The starting design was a 79-residue minibinder whose three helices lay against a largely hydrophobic surface of a class I SAM-dependent methyltransferase from Cytophagales. All structures and outcomes here were computed, so every change in binding is a prediction rather than a measurement.

Target sequence: MPEDPSGTNPDSGFDRVAPFYDALARLVFGNVLNEAQAAFLPVVMPEAKILIVGGGSGWLLEQILTTCAPRKVVYLEASGRMLHRARRRVREDRRVHFRHGTERSLLPDEQFDAVFTPFVLDLFSEKRLVGHLLPSLYAALRPGGKWFCTDFFRPDTAWKAFLLQSMYRFFRLTASIEARRLPDWPRLLEEELRLSRVADRLFWKGFIRSGVWEKAAVGFSVPLRTD

Starting design: GIPALLDRIFDIRGWSPEERRAFGRLLRRAKRAFVNREARRKHAETGEDLEALKRRYDRAFNRRFEIFLEATLVALAAL

Structure prediction before any mutation:
């Protein structure tokens, strides 16, 4: 499967246009993307070991460091340029371990109290999500741990669908020309991974969902797909 | 067009003339990068004339961006 942007070479050309996309996001969404990412930070227990997958330039990381009192944060980012920006933003905070890579870079038996996937799941097809990314992150989440997911949510009206389609066609020009369908990621978390929804909240008239999902204290193994 | 749509969105967000100009520079750079990369890839693949391909991808970028800006205005009006 060649559509794994989180695992692609960080010098794929996106880094050169990243400032434009950052500015465009601020123009379109104002502060709502940040608001959604931070919505459930109060749920994070002090001294948590946290995994952040794909945090970009590190705004969420900075909020976590300043408000959650984590023991350790592993910041997993496929873009070297974004990882460099995140490192500068938090001034080399000793609690943060920056890892340039993908979920394939997770160490065996590595366990986290909390996993964050801010605007990451929408980058993948459902097949790619259930085939590797979701099972890998599930395995890294300790029993009783919490998964914090903020992402674009399936549109329920024509104008939201139009905006989403135009957004995918435009924001992802460098990654793919073909249309992409937004994964039904809440269903995948709940039905494929058997996570329990603890809380969620809609933002921007339902275009964005942020929520917390919990892994059962009694283990459930996510099997390999046979279909 | 795109300038008029952007001005309306800039007005809603209260962006200064300096911020608008900076955005314009970023937009031009991003479009140039996209157009050059896609035209060169297609030229290598098919042999089609490079300058004709650049014009084609320029139009494709503008159309997609214009539609996105129209959708953005509709969304902002609904909020």
């Amino acid at each position: 499967m060649p559509e794994d942007p989180s695992g692609t070479n960080p010098d794929s050309g996106f880094d050169r246009v990243a400032p434009f996309y950052d500015a465009l996001a601020r123009l379109v969404f104002g502060n709502v993307l940040n608001e959604a990412q931070a919505a459930f930070l109060p749920v994070v227990m002090p001294e948590a070991k946290i995994l952040i997958v794909g945090g970009g330039s590190g705004w969420l990381l900075e909020q976590i460091l300043t408000t959650c009192a984590p023991r350790k944060v592993v910041y997993l980012e496929a873009s070297g340029r974004m990882l460099h920006r995140a490192r500068r933003r938090v001034r080399e905070d000793r609690r943060v371990h920056f890892r340039h890579g993908t979920e394939r870079s997770l160490l065996p038996d590595e366990q986290f109290d909390a996993v964050f996937t801010p605007f990451v799941l929408d980058l993948f097809s459902e097949k790619r999500l259930v085939g590797h990314l979701l099972p890998s992150l599930y395995a890294a989440l300790r029993p009783g741990g919490k998964w914090f997911c903020t992402d674009f949510f399936r549109p329920d009206t024509a104008w939201k669908a139009f905006l989403l389609q135009s957004m995918y066609r435009f924001f992802r020009l460098t990654a793919s020309i073909e249309a992409r369908r937004l994964p039904d990621w809440p269903r995948l978390l709940e039905e494929e991974l058997r996570l329990s929804r603890v809380a969620d909240r809609l933002f921007w008239k339902g275009f964005i969902r942020s929520g917390v999902w919990e892994k059962a204290a009694v283990g459930f193994s996510v099997p390999l797909r046979t279909d | 067009g795109i300038p008029a749509l952007l001005d309306r969105i800039f007005d809603i967000r209260g962006w200064s003339p300096e911020e608008r100009r900076a955005f314009g520079r970023l937009l031009r750079r991003a479009k140039r990068a996209f157009v050059n990369r896609e035209a060169r890839r297609k030229h290598a693949e098919t042999g089609e004339d490079l300058e004709a391909l650049k014009r084609r991808y320029d139009r494709a970028f503008n159309r997609r961006f214009e539609i996105f800006l129209e959708a953005t205005l509709v969304a902002l009006a609904a909020l």

The binder's first helix and the following loop gathered Ile9, Phe10, Arg13 and Trp15 around target Leu27, with Arg13 hydrogen-bonding to the backbone of target Leu27 and Val28. From the second helix, binder Phe23, Leu26, Leu27 and Ala30 surrounded target Phe20. The third helix ran along a second helical stretch of the target, from binder Phe61 on target Phe170 to binder Ala78 on target Trp159, while binder Phe65 and Phe68 bridged the two stretches. Every substitution below is in the binder, and each variant was made from, and compared with, the working design, the best found up to that point.

Phe34→Ala/Arg64→Glu/Ile67→Pro was expected to hurt badly. Binder Phe34 and Arg64 had both rested on target Leu173, the arginine close to the like charge of target Arg169, while binder Ile67 grazed target Phe162 and Ser166. The variant could not be placed reliably on the target. Proline lacks the backbone NH that a helix needs and is a plausible cause, but the substitutions were not separated.

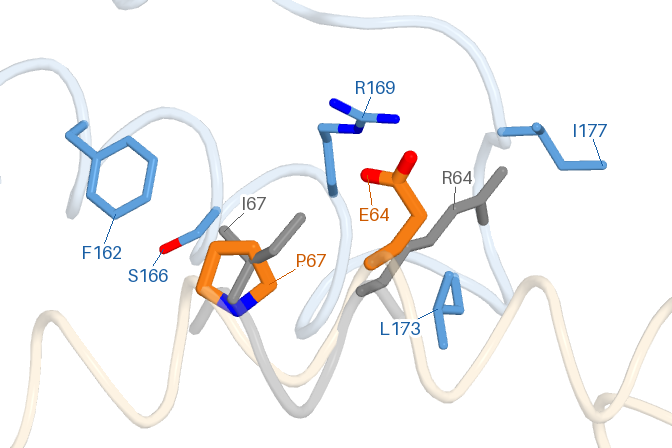
Arg64→Glu and Ile67→Pro overlaid on the earlier pose near target Phe162, Ser166, Arg169 and Leu173, with old side chains gray, new ones orange and target residues blue. Each close-up shows one of several predicted models, with close polar atoms joined by dashes; the discussion ignores those that don't recur across predictions.

Arg13→Val/Arg64→Phe/Phe68→Leu underperformed in silico by a wide margin, and no dependable binding mode emerged. Valine cannot make the side-chain hydrogen bonds of binder Arg13, and leucine offers less surface than binder Phe68 had spread across target Leu24, Val28, Ser166 and Met167. Either loss could have mattered, as could the new ring at position 64.

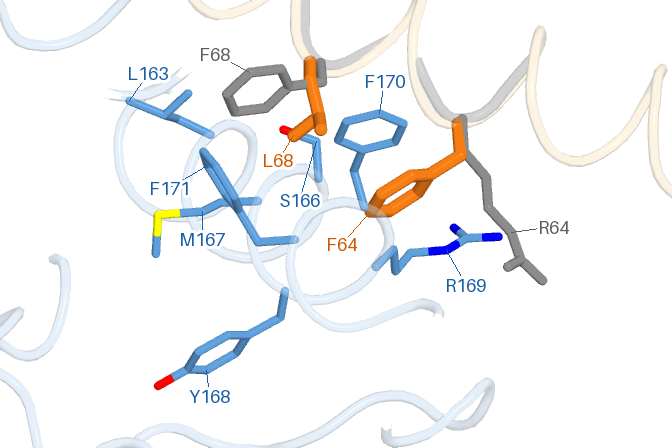
Phe68→Leu and Arg64→Phe superimposed on the earlier pose, beside target Ser166, Met167, Arg169 and Phe170.

Pro3→Ala was expected to hurt severely. Binder Pro3, at the beginning of the first helix, had no persistent contact with the target, yet the variant's placement became uncertain. The contacts do not explain this result.

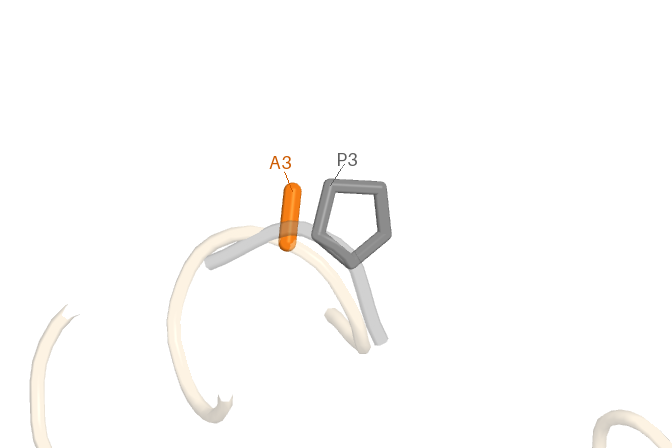
Pro3→Ala overlaid on the earlier pose, with no target residue near enough to draw.

Phe61→Thr also underperformed heavily in silico. The ring of binder Phe61 had lain against target Phe170, and with threonine there the complex was no longer modelled with confidence. A small, polar, β-branched residue probably covers that aromatic surface poorly, and it is also less suited to a helix.

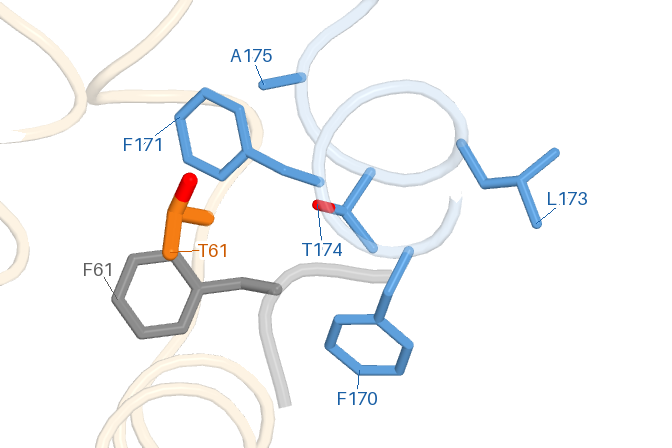
Phe61→Thr with target Phe170, Phe171, Leu173 and Thr174.

For Leu6→Tyr, the prediction was that it would hurt a great deal. Binder Leu6 had only brushed target Leu27, and the tyrosine made no lasting contact, although binder Phe68 gained one with target Phe170. These small changes hardly account for the loss; the larger ring may have fitted poorly within the binder itself.

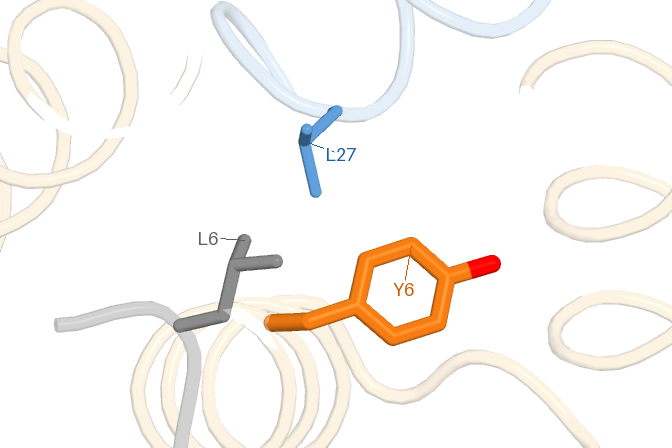
Leu6→Tyr beside target Leu27.

Leu27→Trp strongly underperformed in silico. Binder Leu27 had been part of the second-helix cluster around target Phe20, and the tryptophan variant found no convincing position on the target. The space was presumably too tight for an indole, however hydrophobic.

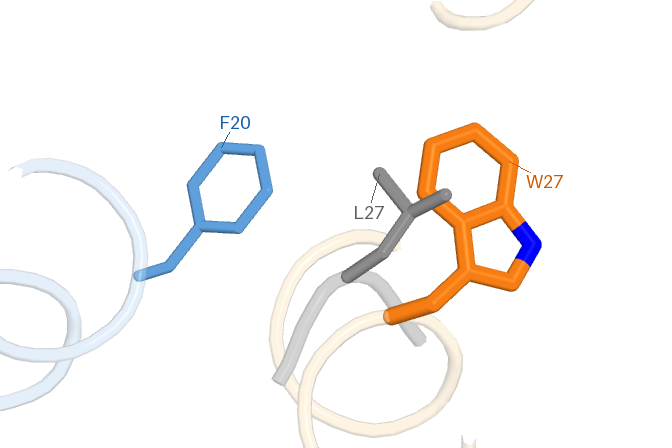
Leu27→Trp laid onto the earlier pose, next to target Phe20.

Phe68→Lys was expected to hurt, by a clear margin. The lysine lay against target Phe170 and gave up the ring's contacts with target Leu24, Val28, Ser166 and Met167. Binder Phe34 and Arg64 also lost target Leu173, and binder Ala71 lost target Phe162. A flexible, charged chain seems a poor filler for this mostly nonpolar site, and the disturbance reached well beyond it.

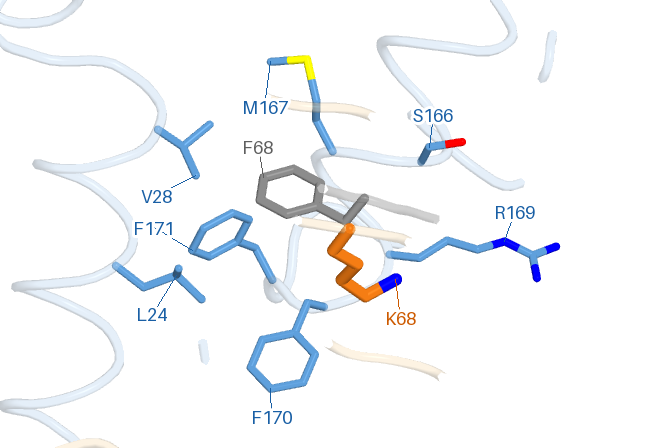
Phe68→Lys among target Leu24, Val28, Ser166, Met167 and Phe170.

Ala71→Trp outperformed the starting design in silico by a wide margin. The methyl group of binder Ala71 had touched target Phe162 and Leu163; the indole kept both and reached target Trp159 as well. Further along the helix, binder Arg64 gained a hydrogen bond to the backbone of target Arg169. The alanine had apparently left an aromatic patch underfilled, with room for a broad ring to bury more surface. This variant became the working design.

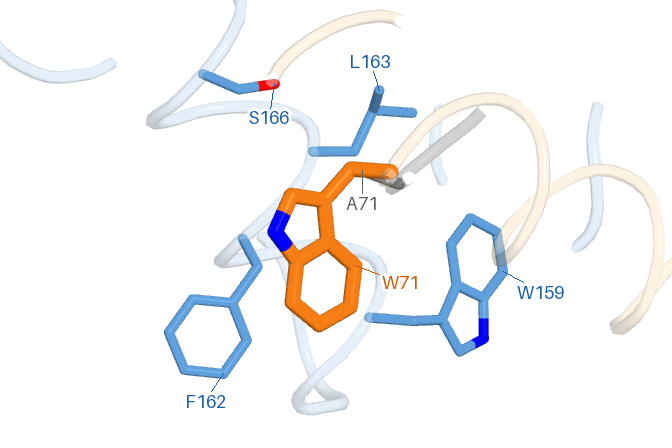
Ala71→Trp with target Trp159, Phe162, Leu163 and Ser166.

Leu26→Arg/Leu76→Trp/Leu79→Gln performed about level with the working design in silico and was not kept. Binder Leu76 had only skimmed target Val28 and Trp204, whereas tryptophan lay against both, reached target Phe29 and hydrogen-bonded to the Val28 backbone, a bond that binder Arg13 lost. The new arginine preserved contact with target Pro19 and Phe20 but approached the like charge of the target's own Arg26. The glutamine kept target Trp204 and lost Lys205. Gains and losses may have cancelled.

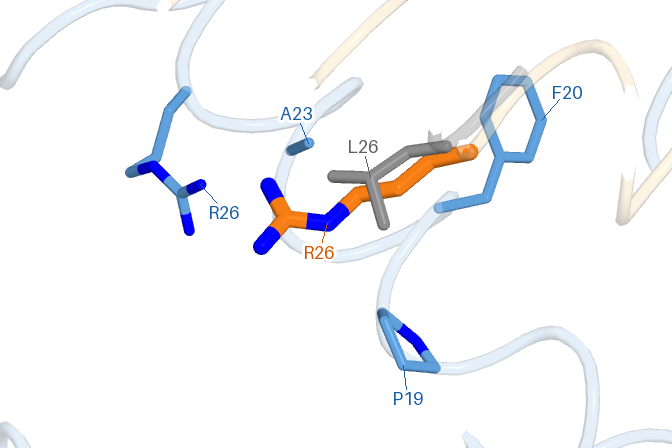
Leu26→Arg near target Pro19, Phe20, Ala23 and Arg26.

Leu76→Ala was expected to hurt greatly. The leucine's light touch on target Val28 and Trp204 disappeared, which seems too little to explain so large an effect. Since tryptophan had been tolerated here alongside other substitutions, the position may need bulk, perhaps partly to support neighboring binder side chains.

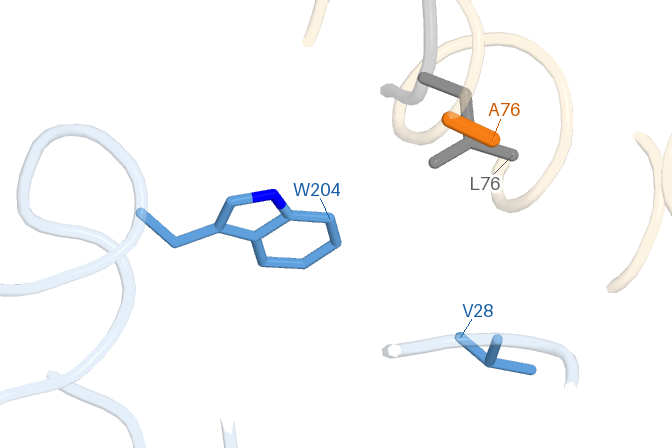
Leu76→Ala with target Val28 and Trp204.

With Leu27→Met/Phe68→Asn/Trp71→Arg, the design fell far behind in silico and could not be docked with any certainty. Binder Phe68 had been touching target Leu24, Val28, Leu163 and Met167, and binder Trp71 had covered the adjoining aromatic patch. Making both polar probably cost more than placing methionine beside target Phe20, though no substitution was tested alone.

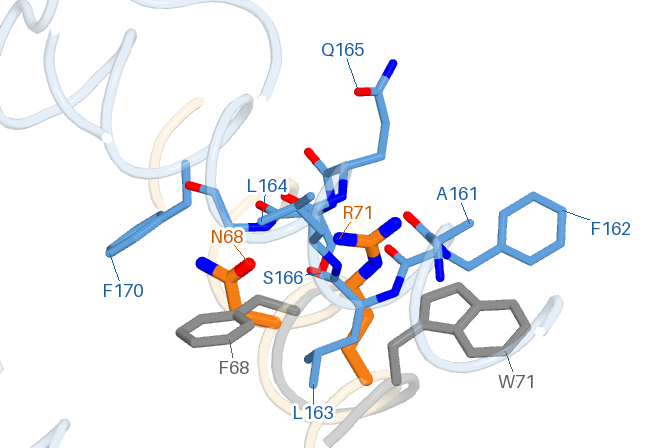
Trp71→Arg and Phe68→Asn overlaid on the earlier pose, near target Phe162, Leu163, Ser166 and Met167.

Arg13→Ile/Phe65→Ile/Phe68→Tyr was expected to hurt substantially, and its orientation on the target was unresolved. Isoleucine at 13 could not supply the arginine's hydrogen bonds, and at 65 it replaced a ring that had joined target Phe20, Leu24 and Phe170. Tyrosine kept a ring at 68 but added a hydroxyl in nonpolar surroundings. The cost cannot be assigned to any one of them.

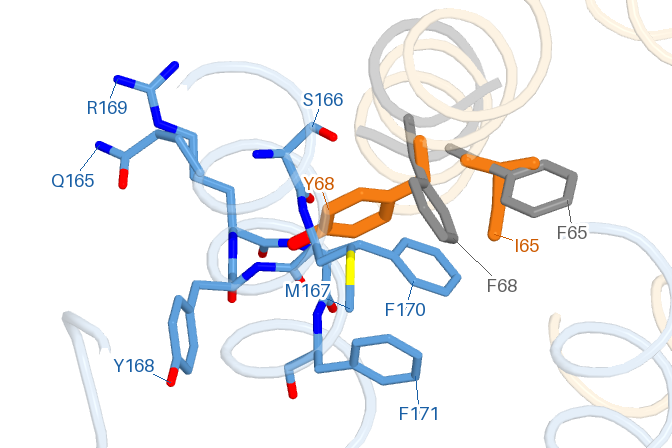
Phe68→Tyr and Phe65→Ile set onto the earlier pose, beside target Ser166, Met167, Phe170 and Phe171.

Phe61→Leu/Arg64→Asp/Phe68→Arg underperformed drastically in silico, leaving no trustworthy model of the complex. Three successive turns of the third helix had changed. Binder Phe61 had touched target Phe170 and Thr174, and binder Arg64 had stretched along target Arg169, Phe170 and Leu173. Both replacements were shorter, and a charge entered the hydrophobic site at 68, which, judging from the lysine variant, probably contributed.

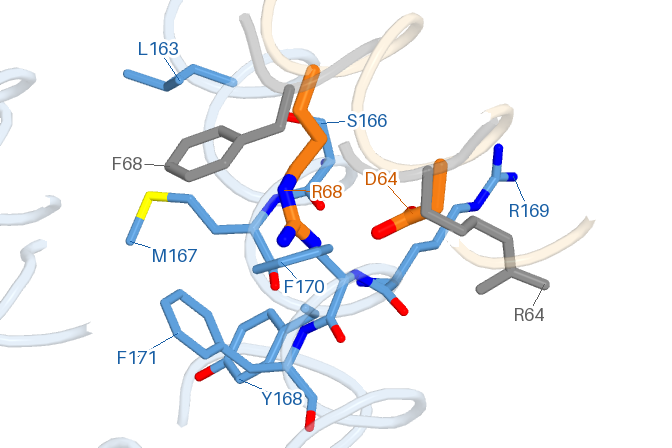
Phe68→Arg and Arg64→Asp superimposed on the earlier pose, with target Leu163, Met167, Arg169 and Phe170.

Arg13→Lys/Phe34→Leu/Leu79→Ile was expected to hurt sharply. Each exchange preserved charge or hydrophobicity, yet the variant had no well-defined place on the target. Lysine may not reproduce the way the guanidinium of binder Arg13 bonded to the backbone of target Leu27 and Val28. Shape also changed where binder Phe34 had met target Leu173 and Thr174, and where binder Leu79 had met target Trp204 and Lys205, so the cause remained open.

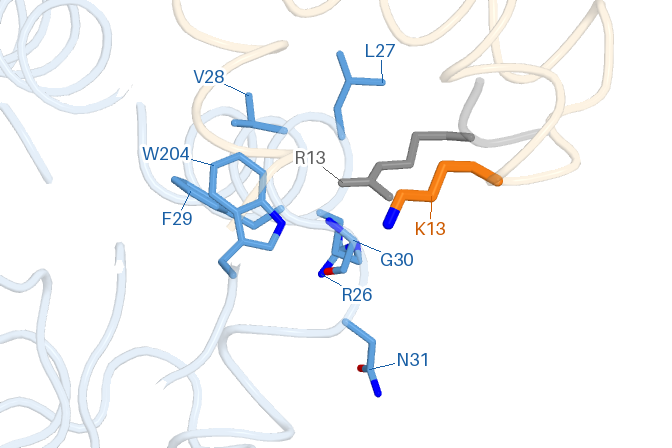
Arg13→Lys laid onto the earlier pose, near target Arg26, Leu27, Val28 and Phe29.

Ala75→Glu underperformed the working design in silico by a large amount. The glutamate retained the alanine's contacts with target Trp159 and Trp204, and added a salt bridge and a backbone hydrogen bond with target Lys205. Elsewhere, however, binder Ala30 lost target Val17, and binder Arg64 lost its hydrogen bond and packing with target Arg169. Fitting a longer, charged group beside two tryptophans may have shifted the binder, costing more than the ion pair returned.

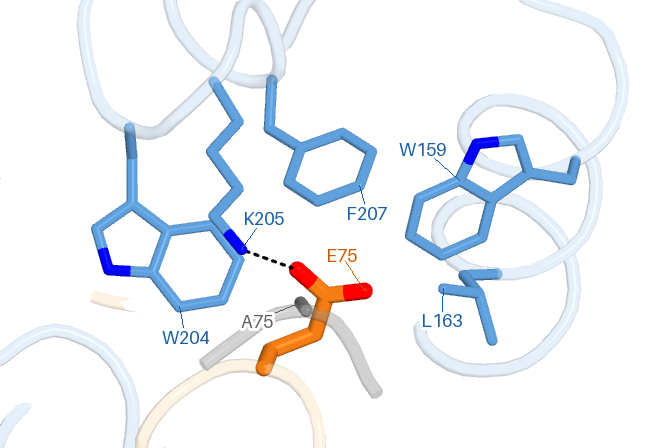
Ala75→Glu with target Trp159, Leu163, Trp204 and Lys205.

Leu26→Lys/Phe68→Gln/Ala78→Lys was expected to hurt appreciably. The lysines maintained the earlier contacts, with target Pro19 and Phe20 from position 26 and with target Trp159 from 78. The glutamine hydrogen-bonded to target Ser166 and the Met167 backbone and still touched Met167, but abandoned target Leu24, Val28 and Leu163. Binder Arg13 also lost its packing against target Leu27, and binder Phe65 lost target Leu24. The new polar bonds seem not to have repaid the lost burial, although the lysines may share responsibility.

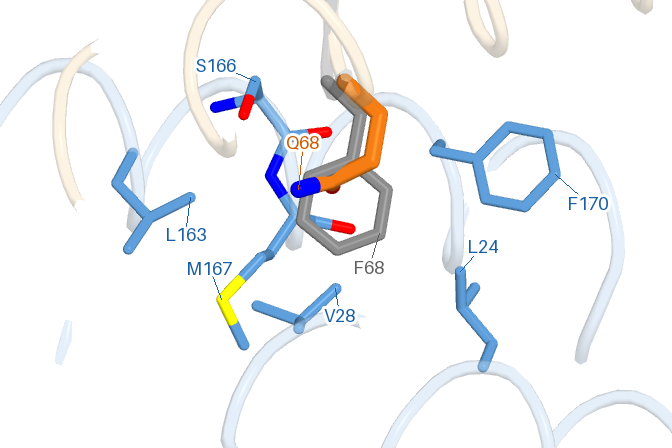
Phe68→Gln among target Leu24, Val28, Leu163, Ser166 and Met167.

Phe68→Asp greatly underperformed in silico. The aspartate hydrogen-bonded to target Ser166 but kept none of the ring's hydrophobic contacts. Binder Arg64 lost both target Leu173 and its bond to the target Arg169 backbone, and binder Ala78 parted from target Trp159. With lysine and aspartate each unfavorable on its own, the site appeared to call for nonpolar bulk rather than a charge of either sign.

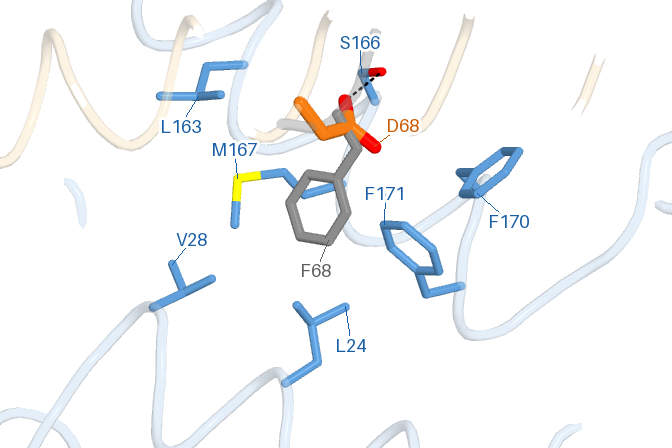
Phe68→Asp with target Leu24, Val28, Ser166, Met167 and Phe170.

Arg29→Lys/Ala33→Asp/Arg64→Glu was expected to help, by a clear margin, and became the working design. Binder Glu64 kept the packing against target Arg169, Phe170 and Leu173, while exchanging the hydrogen bond to the Arg169 backbone for a salt bridge with its side chain. Binder positions 29 and 33 had made no consistent contact; now Asp33 touched target Val17, and Lys29 lay near the like charge of target Arg16. Binder Phe68 also regained target Ser166. The charge reversal at 64 is an attractive explanation, but it was not isolated. The same substitution had appeared in the heavily disfavored variant with Phe34→Ala and Ile67→Pro, which suggests that those partners caused that loss.

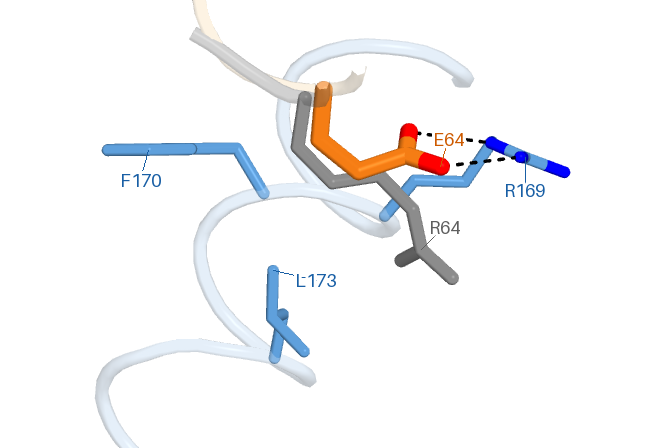
Arg64→Glu beside target Arg169, Phe170 and Leu173.

The best design overall therefore carried Arg29→Lys/Ala33→Asp/Arg64→Glu/Ala71→Trp. It far outperformed the starting design in silico, and its interface was modelled with confidence.

Final design: GIPALLDRIFDIRGWSPEERRAFGRLLRKAKRDFVNREARRKHAETGEDLEALKRRYDRAFNREFEIFLEWTLVALAAL

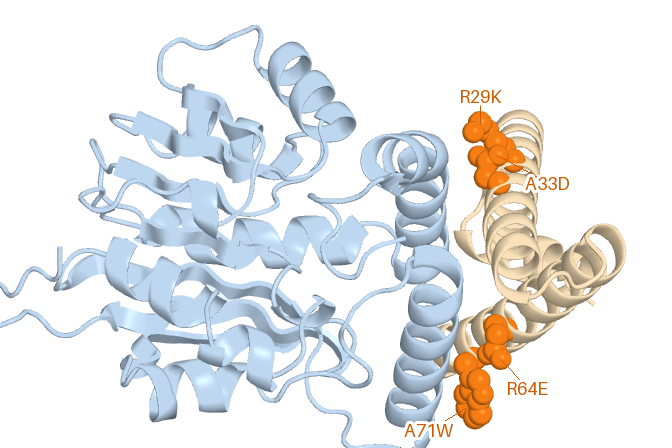
The final complex, with the target pale blue, the binder pale orange and the side chains that differ from the start as orange spheres.

For this target, the predictions favor a row of aromatic side chains along the binder's third helix. Phe61 covers target Phe170, Phe65 and Phe68 bridge the two helical stretches around target Leu24 and Phe170, and Trp71 fills the patch formed by target Trp159, Phe162 and Leu163. Single substitutions support the rings at 61, 68 and 71, whereas the case for 65 rests on its contacts and a combined variant. Beside this row, glutamate at binder position 64 appears well suited to pair with target Arg169 while still lying against nonpolar neighbors.

Elsewhere, the predictions favor a close match in size: leucine over tryptophan at binder position 27 against target Phe20, alanine over glutamate at 75 beside target Trp159 and Trp204, and a bulky hydrophobic residue at 76. Binder Arg13, bonded to the target backbone, and Phe34, on target Leu173, are prudent to keep, though they were only ever replaced in combinations. Binder Pro3 and Leu6 are also best retained, for reasons the contacts do not reveal. The changes to avoid are charged or polar groups at 68, probably proline within the third helix, and any hydrogen bond or salt bridge gained at the expense of hydrophobic fit.